Q: How does an antibody grip a largely helical surface where acidic side chains and small nonpolar patches lie beside arginine-bearing loops? The site is on 5-carboxymethyl-2-hydroxymuconate isomerase from Moraxella.

The target sequence is: MPQVIIELAPSVKASEQAVLTAVNQALDDSGVFRLSDIKSRLYRPEFCLVGDGTMPQGFVYVKVAIMAGRSDEIKANLAECVMTALKNLLSADNPDIQYGVEVVDLAGYLKG

The starting antibody Fv is: VH: QVQLQQSGAELVRPGTSVKISCKASGYEFEYHPIGWVKQRPGHGLEWIGDIIPFDDDINYNEKFKGKATLTADTSSSTAYMQLSSLTSEDSAVYFCATKYGLGAYWGQGTTLTVSS VL: DIQMTQSSSSFSVSLGDRTTITCKASEDINGFLAWFQQKPGNAPRLLISGASYLVTGVPSRFSGSGSGKDYTLSITSLQTEDVATYYCQQQLSDIRTFGGGTKLEIK

The two are predicted to dock like this:
Amino acid sequence: MPQVIIELAPSVKASEQAVLTAVNQALDDSGVFRLSDIKSRLYRPEFCLVGDGTMPQGFVYVKVAIMAGRSDEIKANLAECVMTALKNLLSADNPDIQYGVEVVDLAGYLKG
Amino acid sequence: QVQLQQSGAELVRPGTSVKISCKASGYEFEYHPIGWVKQRPGHGLEWIGDIIPFDDDINYNEKFKGKATLTADTSSSTAYMQLSSLTSEDSAVYFCATKYGLGAYWGQGTTLTVSS
Amino acid sequence: DIQMTQSSSSFSVSLGDRTTITCKASEDINGFLAWFQQKPGNAPRLLISGASYLVTGVPSRFSGSGSGKDYTLSITSLQTEDVATYYCQQQLSDIRTFGGGTKLEIK
Repeated sequence: MPQVIIELAPSVKASEQAVLTAVNQALDDSGVFRLSDIKSRLYRPEFCLVGDGTMPQGFVYVKVAIMAGRSDEIKANLAECVMTALKNLLSADNPDIQYGVEVVDLAGYLKG
Repeated sequence: QVQLQQSGAELVRPGTSVKISCKASGYEFEYHPIGWVKQRPGHGLEWIGDIIPFDDDINYNEKFKGKATLTADTSSSTAYMQLSSLTSEDSAVYFCATKYGLGAYWGQGTTLTVSS
Repeated sequence: DIQMTQSSSSFSVSLGDRTTITCKASEDINGFLAWFQQKPGNAPRLLISGASYLVTGVPSRFSGSGSGKDYTLSITSLQTEDVATYYCQQQLSDIRTFGGGTKLEIK
């Protein structure tokens, strides 16, 4: 039921599978989902631009869309879990990248 | 400060049942699975099953179906495991455990001795 | 069920040495592996999640690696407080399974 989109700038040094695993593990460790319900995908955009190009160009962005009804406290904890896992995985090889994590409610969601 | 506090040691006769409790504090109890683990001397750790208190979503290790019954009481933030038809093979330390904030938290363990 | 095998049940190591503990899954678990430490009389303690993520508060001399079916826990500069039994657990399946454990002893 969580739908997870990961966008990883081309310059970020990482295994795509390692990033997917780290994010899913963090969401599982948060304790509010079963691992089997987490659906994650990772994209590396062919072209990216941060600002005017003169600043560091690496970034990772994760959007976690969940069923409505969870408290703001739970959503904040989910974002913190994912943020921590990303920094632990990526920071040593990527000292200058920026991190964004967003937790949102699914709107008009139907599953089959 | 997530804490899991288990009920005390049990000494019971074969063929009876026992119910072990695990009282949780420091987090939103109903949204986090509580898992149960068996440890016999010399046999390592065996995962029994877990329960999500919010909707009573339970997974059992097939080995423990019919042996263990998992329940939860959200009003008291307490999870329970009942073990039935006890034999000497059920003598073990039993742990409850949960996940929160990229961590894992375990109860102190409950020693069960099944003795004739 | 996904079976987890730790081929060594125990071995002795010297203080200050590097050691590795191995764990093999019966099928690919895609890095969904945890390592636990257990000292006598205590509950297990999580050391590593996601095969390589070091949990906050765990000493940096611990590290994890591996992929597919094959995983390792490494301890550099072994300390006396590292004497314990170490278990892997696969976390891919909703039906969790542990390895048989590996006990470290000091020579």

A: It has to accommodate both kinds of charge and compensate polar groups for the water they lose. Nothing here is measured: structures and binding outcomes alike are model predictions. H: and L: mark the antibody's heavy and light chains, target residues have no prefix, and numbering is sequential along each chain.

Q: The first step pairs H:D57T with L:D94Y. What do those aspartates do?

A: H:Asp57 in CDR-H2 holds Arg34 by a salt bridge and a backbone hydrogen bond, and L:Asp94 in CDR-L3 hydrogen-bonds to Ser36. The pair is computed to be unfavorable. No reliable pose emerges; losing the charge beside Arg34 may hurt, but either replacement could be responsible.

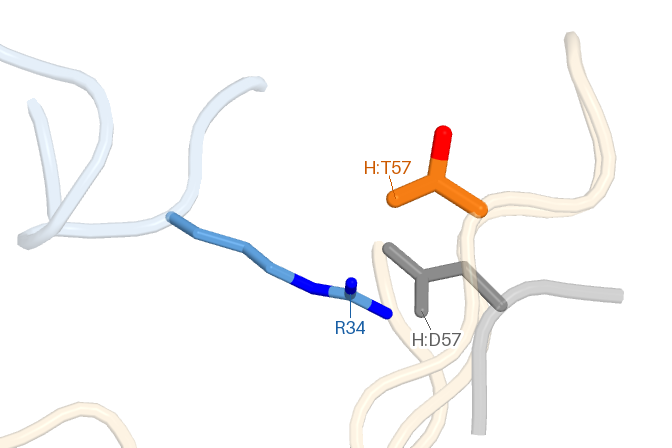
H:D57T beside Arg34, with the old side chain gray, the new one orange and the target blue. Here and below, any dashes link polar atoms that lie close in one sampled model; only those that persist from model to model count as bonds in the text.

Q: What about H:L102I in CDR-H3?

A: H:Leu102 nestles against Ala26, Asp29, Cys81 and Thr84. Its isomer is computed to be unfavorable, leaving the binding geometry uncertain. Isoleucine branches closer to the backbone, which may fit this patch poorly.

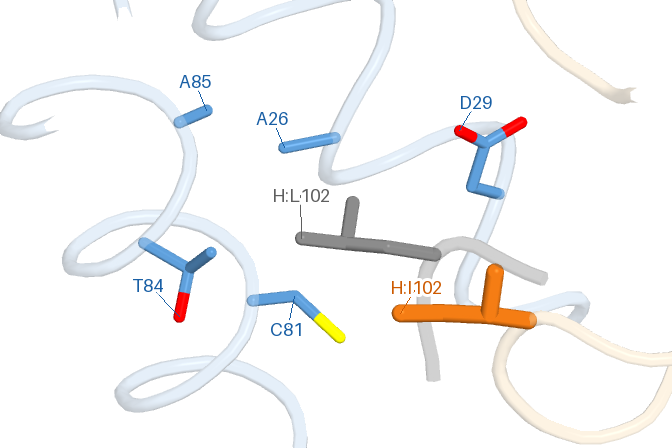
H:L102I with Ala26, Asp29, Cys81 and Thr84.

Q: And L:S49Q with L:G50T?

A: The framework residue L:Ser49 rests on Gln25 and hydrogen-bonds to Asp29, while L:Gly50 in CDR-L2 makes a backbone hydrogen bond to Gln25. Together the replacements are computed to be unfavorable. The antibody cannot be placed with confidence, perhaps because larger side chains crowd the helix.

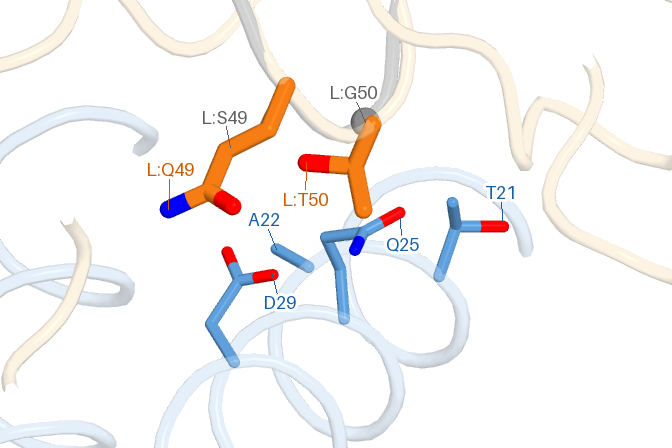
L:S49Q and L:G50T laid onto the earlier pose, near Thr21, Ala22, Gln25 and Asp29.

Q: How does L:R96L in CDR-L3 fare?

A: L:Arg96 forms a salt bridge with Asp28. Replacing it is computed to be neutral, so the start remains the working design. Leucine finds no steady contact, and L:Ser49 and L:Gly50 lose their contacts with Gln25. The bridge seems dispensable here.

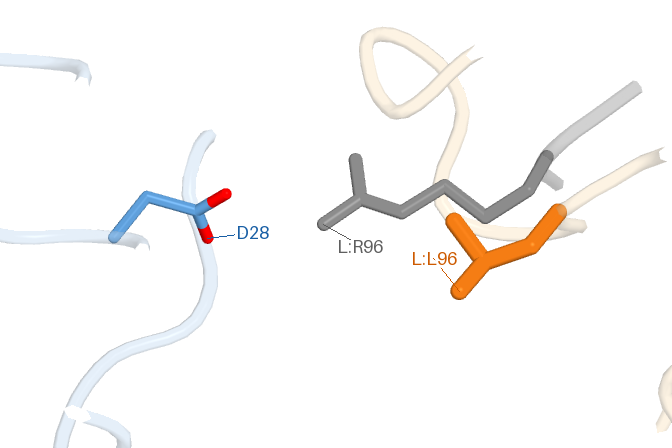
L:R96L beside Asp28.

Q: What happens with H:Y100L and L:L92F?

A: H:Tyr100 in CDR-H3 grazes Asp29, Ser30 and Asn77, and L:Leu92 in CDR-L3 just reaches Leu35. This step is computed to be unfavorable and yields no dependable pose. Such faint original contacts do not explain why.

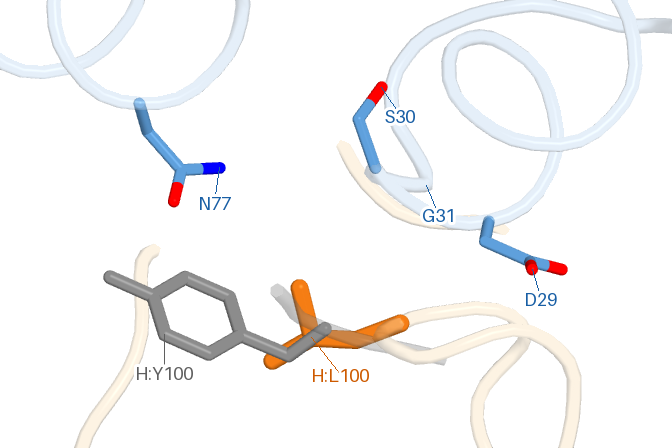
H:Y100L laid onto the earlier pose, near Asp29, Ser30, Gly31 and Asn77.

Q: What of L:G31Q with L:S49Y?

A: L:Gly31 in CDR-L1 brushes Thr21, and L:Ser49 meets Gln25 and Asp29. The combination is computed to be unfavorable, with no trustworthy placement. Both variants that enlarge L:Ser49 lose ground, suggesting limited room, although neither isolates that position.

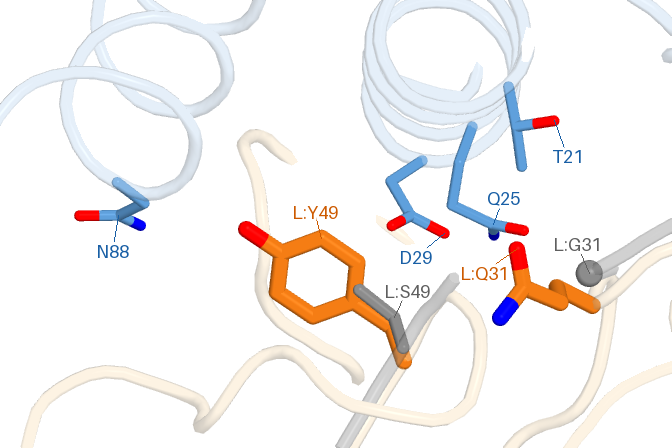
L:G31Q and L:S49Y with Thr21, Gln25, Asp29 and Asn88.

Q: And L:N30I in CDR-L1?

A: L:Asn30 makes a backbone hydrogen bond to Thr21. Isoleucine is computed to be favorable and enters the working design. That bond persists, L:Tyr53 gains packing against Thr84, and L:Gly50 loses its bond to Gln25. A small shift in seating may contribute, but the contacts offer no clear cause.

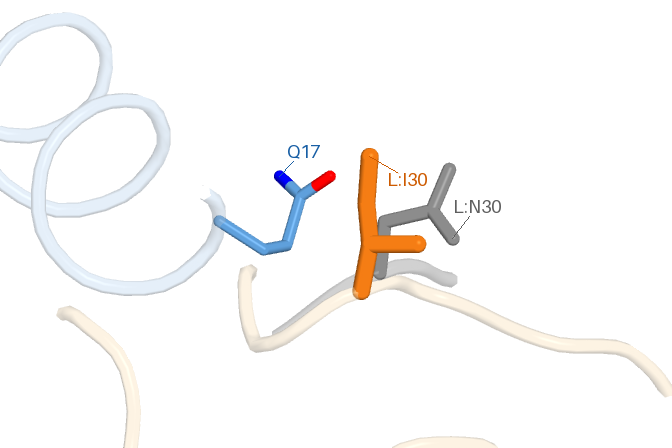
L:N30I near Gln17.

Q: What comes of H:P33I with H:A104S?

A: In the working design, H:Pro33 of CDR-H1 only skims Gly31, and H:Ala104 of CDR-H3 has no steady target contact. This pair is computed to be strongly favorable, and both are carried forward. H:Ile33 forms a backbone-to-backbone hydrogen bond with Gly31 and lies against Phe33 and Arg34, while L:Gly50 regains its bond to Gln25.

Proline lacks a backbone NH, so isoleucine plausibly supplies a hydrogen-bond donor along with nonpolar surface. H:Ser104 makes no lasting contact, but it could help indirectly, so the gain belongs to the pair.

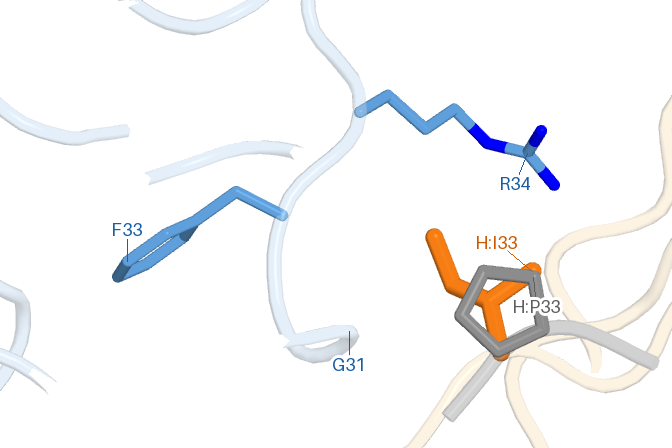
H:P33I with Gly31, Phe33 and Arg34.

Q: How about H:G101L and H:G103N in CDR-H3?

A: Both glycines lightly touch Asp29, and H:Gly101 also brushes Ser30, Asn77 and Cys81. The step is computed to be favorable, so both replacements join the working design. H:Leu101 packs against Asn77 and Glu80, while H:Asn103 only grazes Asp29.

Their neighbors trade packing for hydrogen bonds: H:Tyr100 with Asn77, and H:Leu102 with Asp29, backbone to backbone. Filling space and restraining a flexible loop may both help, though the replacements cannot be judged separately.

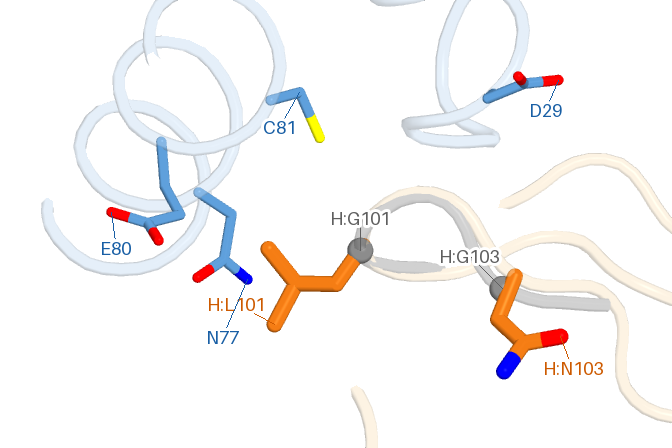
H:G101L and H:G103N with Asp29, Asn77, Glu80 and Cys81.

Q: And H:Y100N with H:L101F in the same loop?

A: H:Tyr100 now hydrogen-bonds to Glu73 and Asn77, and H:Leu101 leans on Asn77 and Glu80. Changing both is computed to be unfavorable. H:Phe101 makes backbone-to-backbone bonds with Asp29 and Ser30 and contacts Ser30, Val32, Ile74, Asn77, Leu78 and Cys81, while H:Lys99 gains a bond to the Asp28 backbone.

However, H:Asn100 merely skims Asp29 and Ser30, H:Leu102 leaves Ala26 and Thr84, and H:His32 leaves Val32. These losses, including tyrosine's hydrogen bonds, may outweigh what the new ring adds.

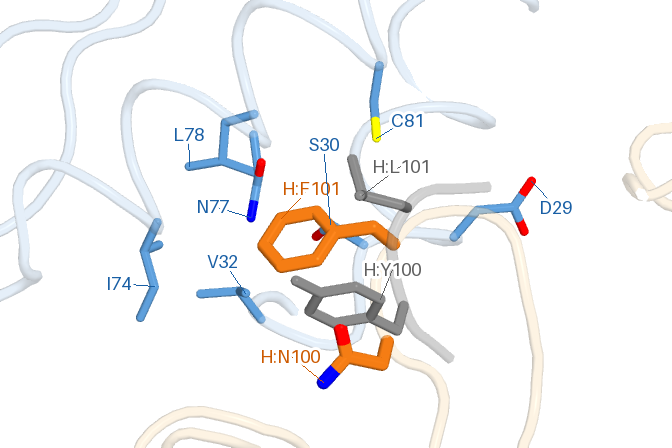
H:Y100N and H:L101F with Asp29, Ser30, Val32, Ile74, Asn77, Leu78 and Cys81.

Q: What does H:L101V do alone?

A: Exchanging the leucine on Asn77 and Glu80 for valine is computed to be neutral, and leucine stays. Valine contacts Asn77 and Cys81, and H:His32 gains contact with Gly31. Either aliphatic side chain seems to suit this helix face.

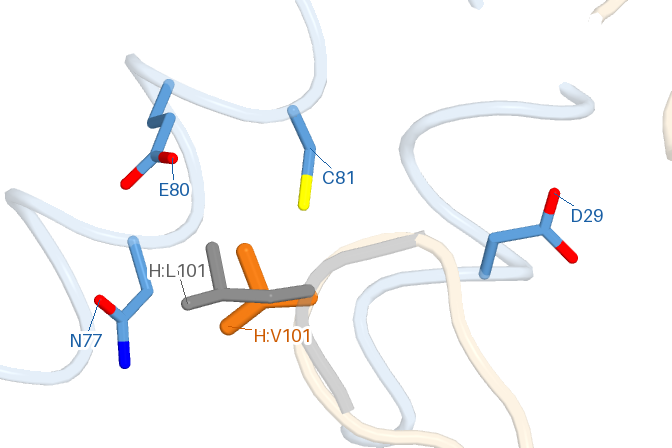
H:L101V with Asp29, Asn77, Glu80 and Cys81.

Q: What about H:I52E in CDR-H2?

A: H:Ile52 lies against Arg34. Glutamate is computed to make little difference and is not kept. It retains the packing and adds a salt bridge to Arg34, but sits near Asp37, whose like charge may offset the attraction.

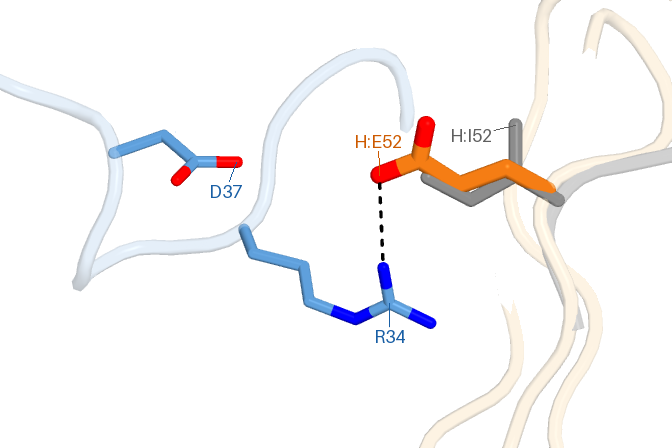
H:I52E with Arg34 and Asp37.

Q: And H:F54E, also in CDR-H2?

A: H:Phe54 has no consistent target partner. The computed effect is neutral, leaving the working design unchanged. Glutamate just reaches Arg70, probably too loosely to matter, and H:His32 picks up contact with Gly31.

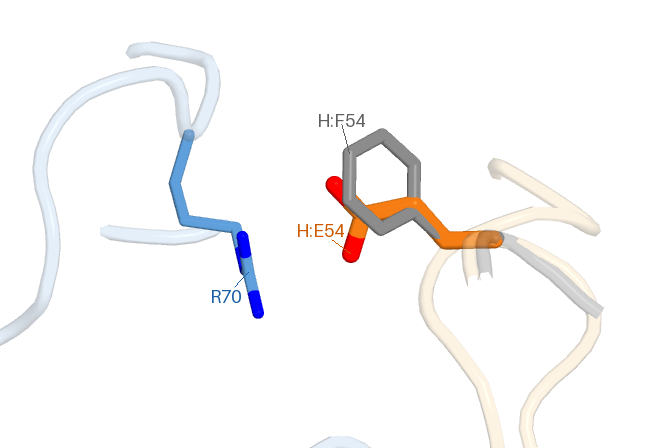
H:F54E near Arg70.

Q: How does L:Y53L in CDR-L2 compare?

A: L:Tyr53 covers Thr84 and Asn88. Leucine is computed to be about equivalent and is not adopted. It keeps the Asn88 contact, while H:Leu102 regains packing against Asp29. The aromatic ring appears unnecessary.

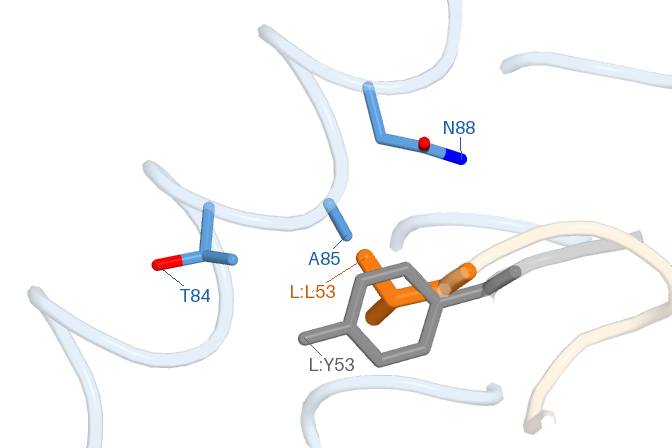
L:Y53L with Thr84, Ala85 and Asn88.

Q: What if H:F54E and L:Y53L come together?

A: The phenylalanine has no steady contact, and the tyrosine meets Thr84 and Asn88. Their joint replacement is computed to be neutral and is set aside. H:Glu54 now forms a salt bridge with Arg70, L:Leu53 touches Asn88, and H:His32 gains Gly31. The ion pair may only repay the cost of shedding water.

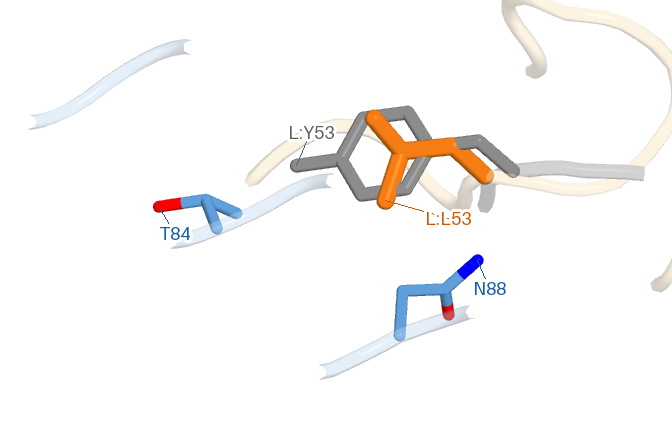
L:Y53L with Thr84 and Asn88.

Q: And H:I52E with L:Y53L?

A: The isoleucine rests on Arg34, the tyrosine on Thr84 and Asn88. No appreciable change is computed, so both stay. L:Leu53 contacts Asn88, but H:Glu52 scarcely reaches Arg34, suggesting that its earlier salt bridge is not firmly established.

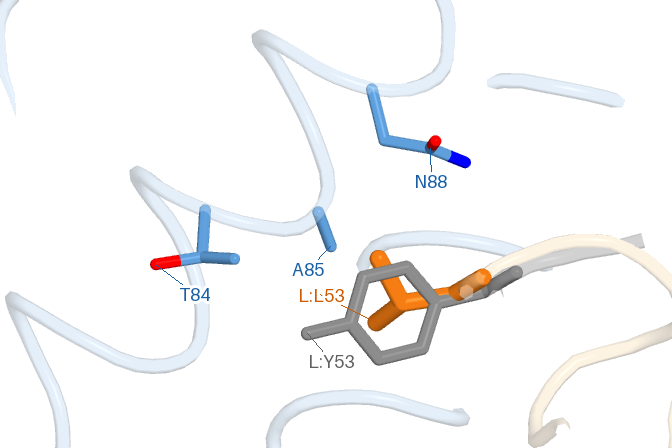
L:Y53L beside Thr84, Ala85 and Asn88.

Q: What does H:I58T in CDR-H2 do?

A: H:Ile58 grazes Arg34. Threonine is computed to be neutral and is not retained. Its contact is equally faint, which probably makes polarity here unimportant.

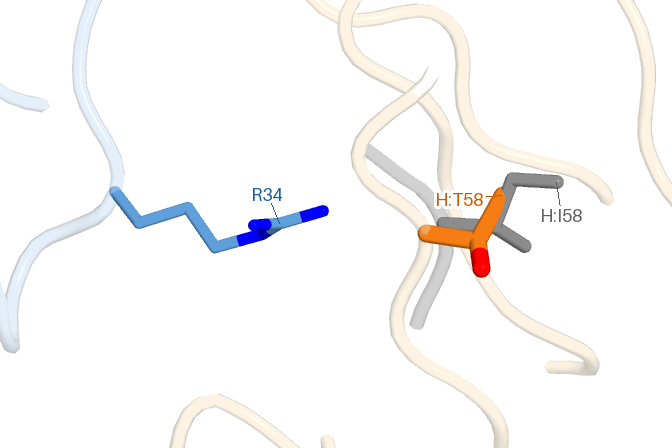
H:I58T near Arg34.

Q: How about H:I34T with L:Y53L?

A: H:Ile34 in CDR-H1 has no stable target contact, while L:Tyr53 meets Thr84 and Asn88. This step is computed to be neutral too, and the working design stands. H:Thr34 finds no steady partner, and L:Leu53 contacts Ala85 and Asn88. H:Ile33 shifts its packing from Phe33 and Arg34 to Gly31, which H:His32 also meets, and H:Asp57 gains packing against Arg34. The gains and losses may balance.

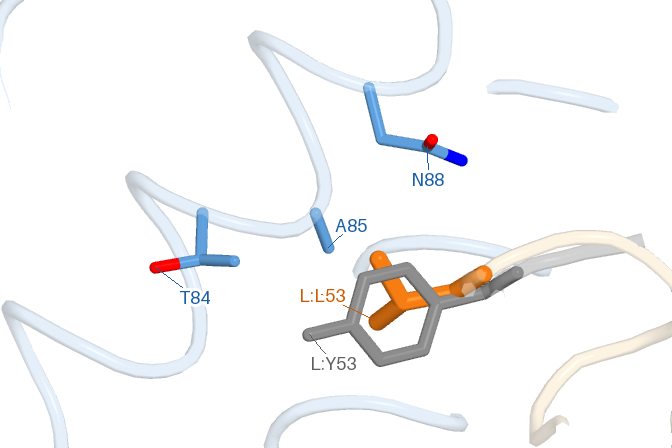
L:Y53L near Thr84, Ala85 and Asn88.

Q: Which design is best overall?

A: The one carrying L:N30I, H:P33I, H:A104S, H:G101L and H:G103N. It is computed to be far more favorable than the start, with a confidently predicted interface.

Its sequence is: VH: QVQLQQSGAELVRPGTSVKISCKASGYEFEYHIIGWVKQRPGHGLEWIGDIIPFDDDINYNEKFKGKATLTADTSSSTAYMQLSSLTSEDSAVYFCATKYLLNSYWGQGTTLTVSS VL: DIQMTQSSSSFSVSLGDRTTITCKASEDIIGFLAWFQQKPGNAPRLLISGASYLVTGVPSRFSGSGSGKDYTLSITSLQTEDVATYYCQQQLSDIRTFGGGTKLEIK

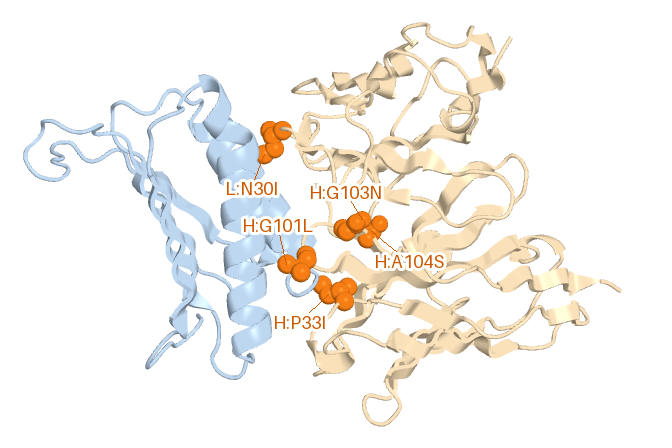
The final complex, with the target pale blue, the antibody pale orange and side chains that differ from the start as orange spheres.

Q: What does this target want from a binder?

A: The predictions favor aliphatic packing combined with hydrogen bonds to the target's backbone. H:Ile33 offers both along the loop from Gly31 to Arg34, and belongs to the pair with the largest predicted gain. Against the helices, they favor H:Tyr100 reaching Glu73 and Asn77, leucine or valine at H:101, and leucine rather than isoleucine at H:102.

Around these, the favored design matches charges: H:Asp50 and H:Asp57 meet Arg34, and H:Lys99 meets Asp28 and Asp29, though no step isolates their contributions. L:Ser49 and L:Gly50 stay small beside Gln25, and isoleucine is preferred to asparagine at L:30.

The paired steps caution against proline at H:33, bulk at L:49 and L:50, and giving up H:Tyr100 or H:Asp57. Extra salt bridges from H:52 or H:54 bring no predicted gain, and new contacts are best sought where they leave the existing CDR-H3 fit intact.